The target was a VOC domain-containing protein, and the binder an 83-residue minibinder. The site was a short target helix and the loop that follows it.

Target sequence: MEMSLHHVQLSGPSGCEDDARAFWVGFLGLVEVPKPEALRARGGAWFRAEGGLEVHVGIEADFRPAAKAHPGIAVVDVEALSRAVADAGRPVTWDENVPGLRRFHTTDPMGNRLEFQQRSAPGGRS

Starting binder: SEEEKLKILVEKAKKLLKIYTESGGVYSEELKKSMERYIEKNKDNLTALIIIVENLAKQVKALNPEEKEFAEAVLEEVERIKQ

All structures and outcomes here were computed, with each change judged from a predicted interface and never measured.

Initially, the binder's second helix laid Leu31, Ser34, Met35 and Tyr38 along the target surface from Asp18 to Gly26, while its Arg37 formed a salt bridge with Asp18. From the third helix, Ile51 met target Phe27, and Asn55 and Gln59 hydrogen-bonded to the target backbone.

## Tyr27→Thr

The short version for Tyr27→Thr was likely no change in binding. The tyrosine had only grazed target Val31 and Glu32, and threonine hydrogen-bonded to Glu32. An exposed hydrogen bond competes with water, which may be why the starting sequence remained the working design.

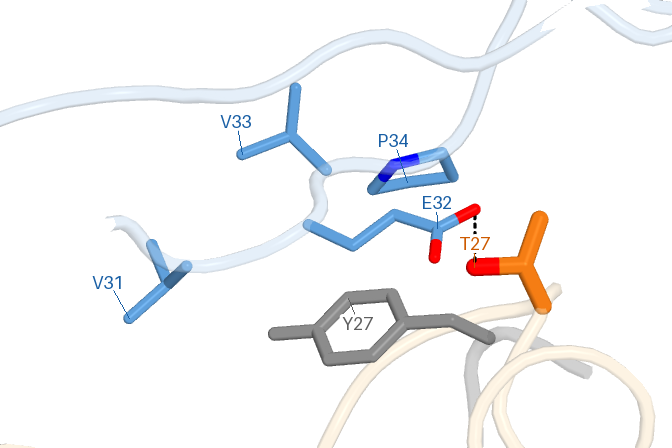
Tyr27→Thr near target Val31, Glu32, Val33 and Pro34, with the old side chain gray, the new one orange and target residues blue. Throughout, dashed lines are the polar contacts of just the one model drawn; the text counts only contacts that most of the models share.

## Val26→Glu

Against the working design, Val26→Glu was predicted to make a better binder. Neither side chain held a steady target contact, but binder Glu30 gained a salt bridge with target Arg21, so the effect may have been indirect. Glu26 was carried forward.

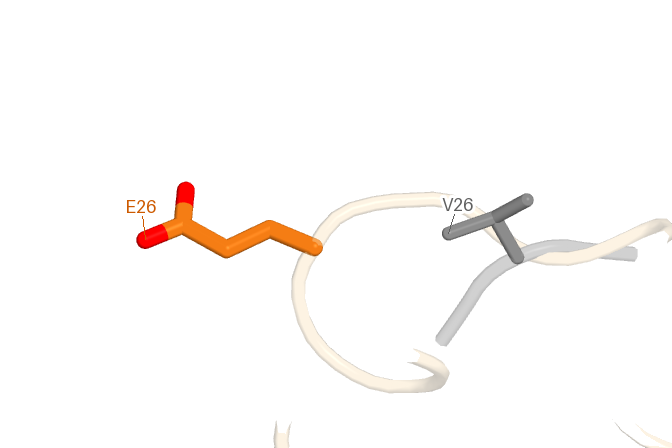
Val26→Glu, with the old binder laid onto the new pose and no target residue close enough to draw.

## Tyr27→Val, Ser34→Asp, Asn55→Ser

The predicted affinity of the mutant combining Tyr27→Val, Ser34→Asp and Asn55→Ser came out far behind, and it could not be placed reliably. Aspartate would put a negative charge beside target Asp18, where Ser34 had made a hydrogen bond. Serine might be too short to replace Asn55's bonds to the backbone of target Gly26 and Phe27. No single change could be blamed, and all were dropped.

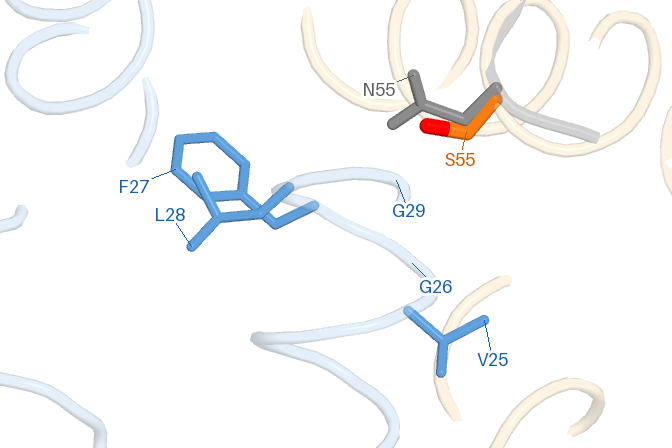
Asn55→Ser near target Val25 through Gly29, with the mutant laid onto the earlier pose.

## Glu30→Lys, Ser34→Ala, Met35→Leu

For Glu30→Lys, Ser34→Ala and Met35→Leu together, the verdict was likely better binding. Lys30 gave up the salt bridge with target Arg21. Ala34 lost the hydrogen bond to target Asp18 but stayed against Asp18 and Arg21. Leu35 only brushed target Val25, Gly26 and their neighbours, while binder Ile52 came to rest on Gly26. Those polar bonds were evidently dispensable, though the credit could not be divided. All three changes entered the working design.

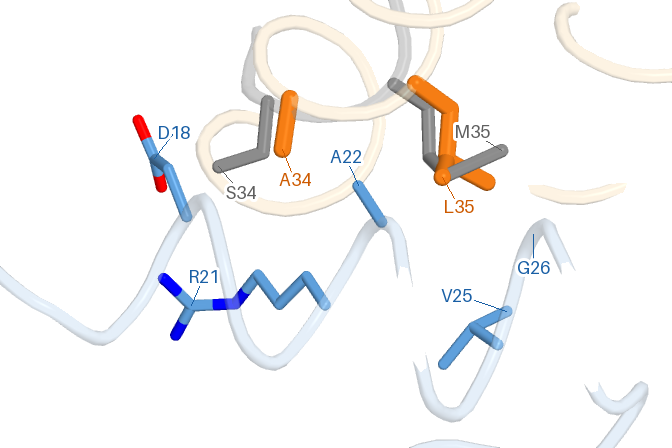
Met35→Leu and Ser34→Ala with target Asp18, Arg21, Ala22, Val25 and Gly26.

## Ala34→Lys

Ala34→Lys was predicted to leave a far poorer binder, with no dependable binding geometry. Alanine had sat against target Asp18 and Arg21. Lysine might seem a natural partner for the aspartate, but it probably lacked room and would also have approached the positive arginine.

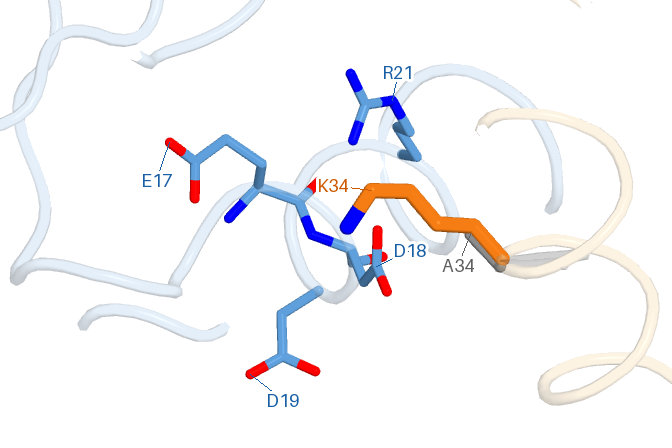
Ala34→Lys near target Glu17, Asp18, Asp19 and Arg21, with the mutant laid onto the earlier pose.

## Tyr27→Phe, Ala34→Pro, Ile52→Val

With Tyr27→Phe, Ala34→Pro and Ile52→Val, modelled affinity fell far behind the working design. All three positions still touched the target, but position 27 lost its hydrogen bonds to the backbone of target Glu32 and Val33. Binder Asn55 lost both backbone bonds, and Lys30 came close to the like-charged target Arg21. New contacts, from binder Thr47 to target Ala84 and Lys58 to target Glu50, did not compensate. Proline may have distorted the second helix and shifted the fit.

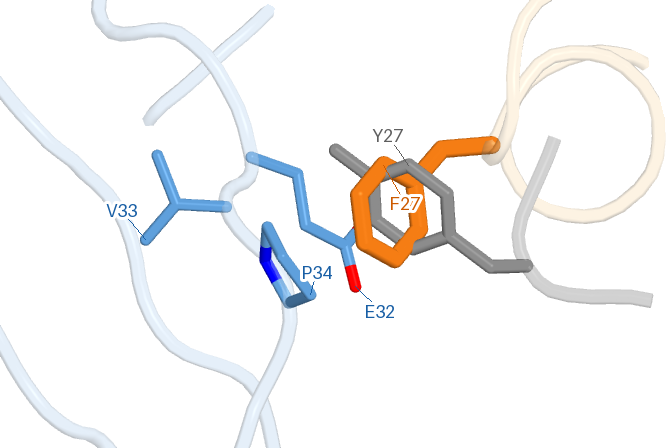
Tyr27→Phe in the triple mutant, with target Glu32, Val33 and Pro34.

## Tyr27→Phe

Taken alone, Tyr27→Phe likely made no difference to predicted binding. The ring lay against target Glu32, Val33 and Pro34 without the hydroxyl's backbone bonds, which therefore seemed to matter little. That pointed to Pro34 or Val52 in the preceding mutant. Tyr27 stayed.

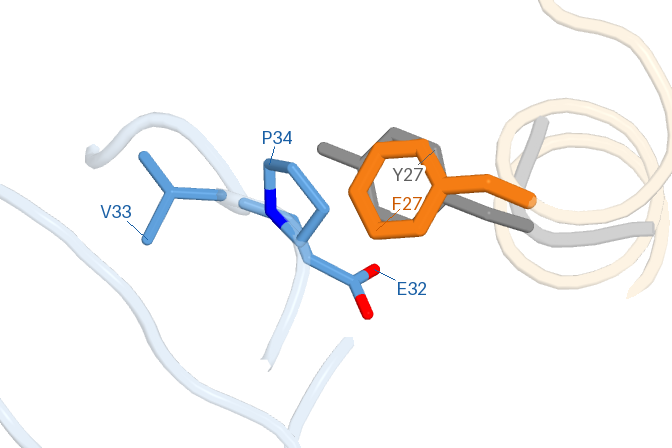
Tyr27→Phe alone, with target Glu32, Val33 and Pro34.

## Asn55→Phe

Asn55→Phe was expected to make a much poorer binder, and no trustworthy pose emerged. The asparagine amide had hydrogen-bonded to the backbone of target Gly26 and Phe27 and rested against Gly29. A phenyl ring cannot make those bonds and was probably too bulky so close to the main chain.

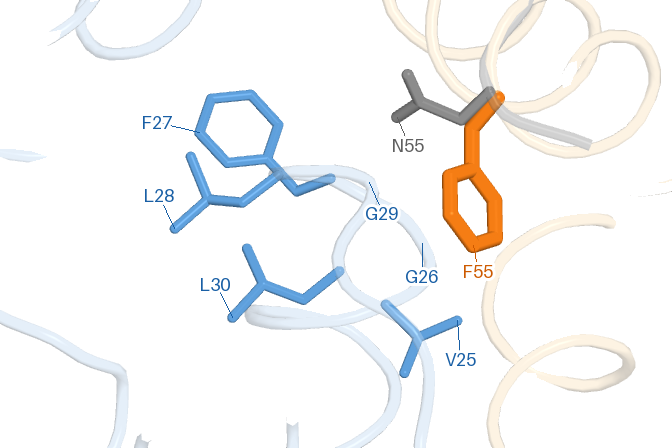
Asn55→Phe near target Val25 through Leu30, with the mutant laid onto the earlier pose.

## Tyr38→Phe, Ile51→Met, Gln59→Ser

The computed affinity of the Tyr38→Phe, Ile51→Met and Gln59→Ser mutant came out behind. Phe38 kept the contact with target Ala22. Met51 kept target Phe27 and added Ala84, which binder Thr47 also reached. Ser59, however, lost glutamine's contact with target Val31. That loss was a plausible cause, but it was not tested separately, and none of the changes was kept.

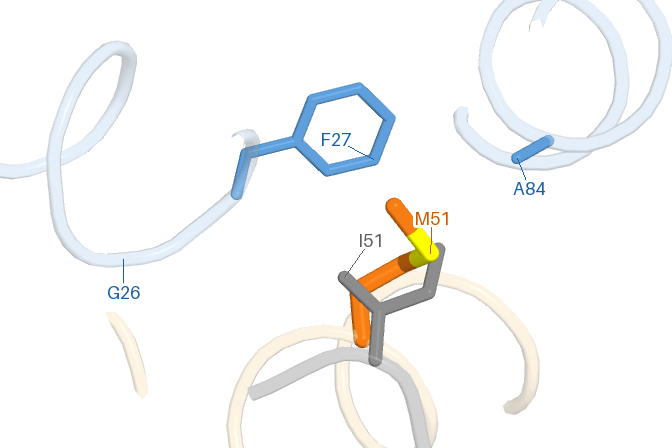
Ile51→Met with target Gly26, Phe27 and Ala84.

## Lys30→Gln

The short answer for Lys30→Gln was likely worse binding. Lysine had made only glancing contact with target Asp18 and Arg21, whereas glutamine hydrogen-bonded to Arg21. The contacts did not explain the decline, although losing a positive charge near Asp18 may have contributed.

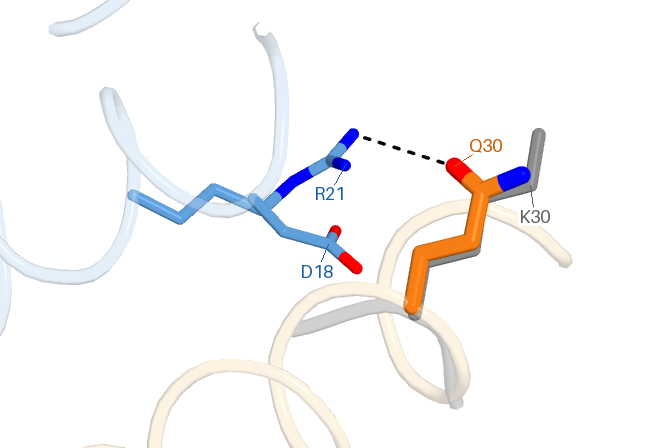
Lys30→Gln with target Asp18 and Arg21.

## Leu31→His

Set against the working design, Leu31→His was predicted to give a far poorer binder, whose position on the target was uncertain. Leucine had nestled against target Val25 and Arg21. A flat, polar imidazole presumably suited the valine and the arginine's aliphatic stem badly.

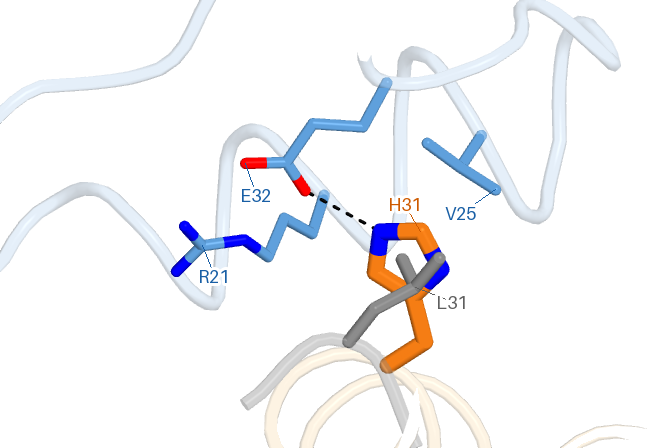
Leu31→His near target Arg21, Val25 and Glu32, with the mutant laid onto the earlier pose.

## Asn45→Tyr

The Asn45→Tyr mutant came out far behind in predicted affinity. This binder loop residue went from skimming target Asp87 to lying against it, and binder Glu26 gained a salt bridge with target Arg40. These added contacts offered no explanation for the drop.

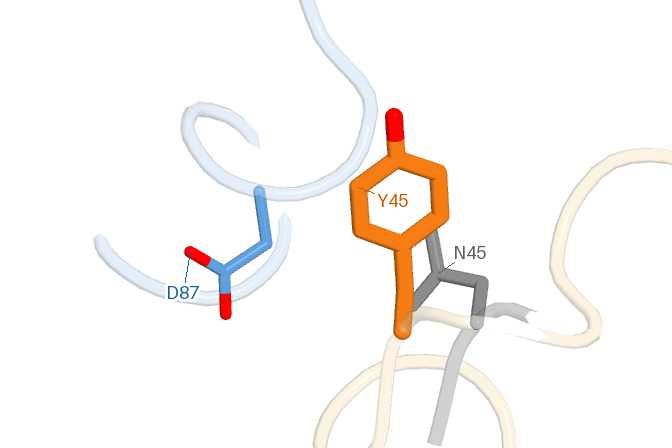
Asn45→Tyr with target Asp87.

## Arg37→Tyr

For Arg37→Tyr, the prediction was much worse binding. The salt bridge with target Asp18 vanished, and tyrosine found no steady partner. Binder Ala34 also lost target Arg21, and Asn55 lost its bond to the backbone of target Phe27, suggesting that the charge pair helped hold both helices in place.

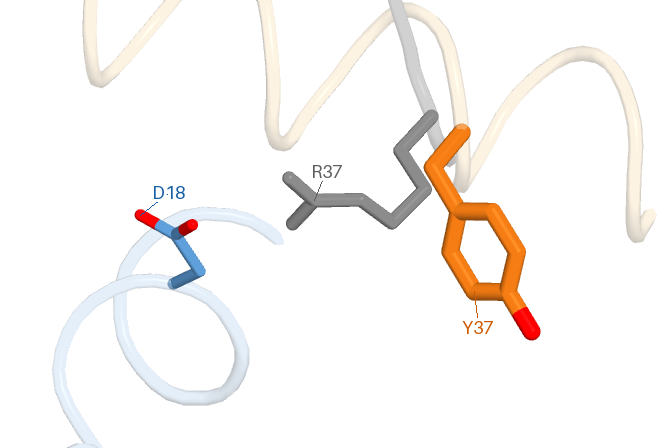
Arg37→Tyr with target Asp18.

## Ala48→Met

Compared with the working design, Ala48→Met was predicted to yield a better binder. Alanine had made no steady target contact, but methionine reached from the third helix to target Phe27 and Ala88. Covering that nonpolar patch apparently outweighed the loss of binder Ile52's contact with target Gly26. Met48 was carried forward.

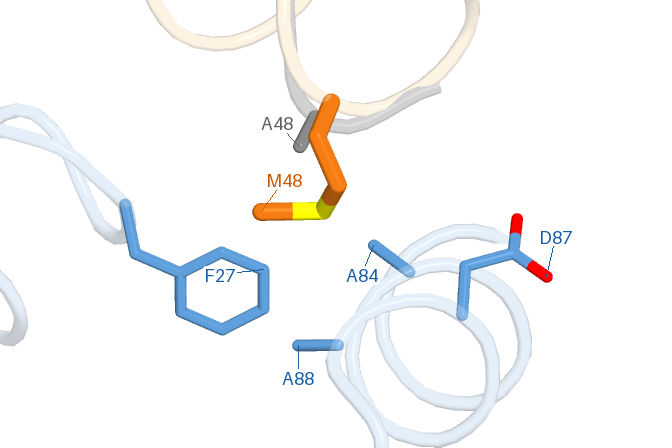
Ala48→Met with target Phe27, Ala84, Asp87 and Ala88.

## Val53→Thr

The modelled affinity of the Val53→Thr mutant came out about even. The two side chains have similar shapes, and neither steadily touched the target from this third-helix position. Val53 was retained.

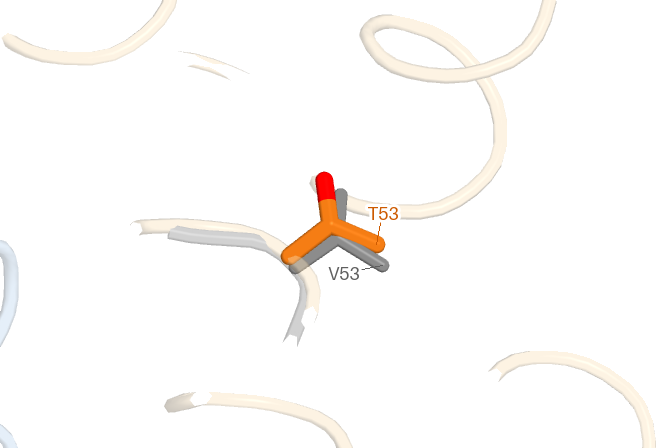
Val53→Thr, with no target residue close enough to draw.

## Lys30→Ile

In brief, Lys30→Ile likely meant far worse binding in the prediction. Both side chains lay against target Arg21, so the contacts gave no reason. Like glutamine, isoleucine removed the positive charge, and its branched, nonpolar shape may have fitted this charged surface even less well.

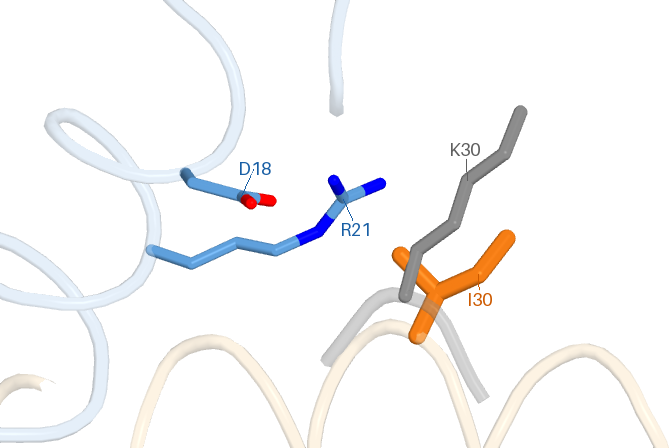
Lys30→Ile with target Asp18 and Arg21.

## What the target wanted

The best design carried Val26→Glu, Glu30→Lys, Ser34→Ala, Met35→Leu and Ala48→Met. It was predicted to bind far better than the starting sequence, with a confidently modelled interface.

Final binder: SEEEKLKILVEKAKKLLKIYTESGGEYSEKLKKALERYIEKNKDNLTMLIIIVENLAKQVKALNPEEKEFAEAVLEEVERIKQ

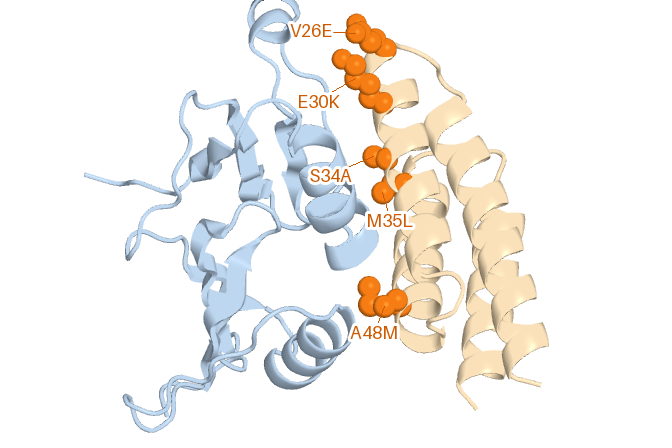
The final complex, with the target pale blue, the binder pale orange and the changed side chains as orange spheres.

The predictions favored a nonpolar centre held by two polar anchors. Binder Leu31 and Leu35 covered target Val25, while Tyr38, Met48 and Ile51 gathered around target Phe27, with Met48 long enough to reach Ala88 too. One anchor was binder Arg37, paired with target Asp18. The other was binder Asn55, whose small amide bonded to the backbone of target Gly26 and Phe27, with Gln59 bonding to the adjoining loop.

Elsewhere on the binder, the predictions favored a small, uncharged residue at 34, glutamate over valine at 26, and lysine over glutamine or isoleucine at 30. Position 27 tolerated threonine or phenylalanine, and 53 tolerated threonine. They argued against charge or proline at 34, histidine at 31, and aromatic rings at 37, 45 or 55. An extra hydrogen bond or salt bridge was not, by itself, a reliable sign of better predicted binding.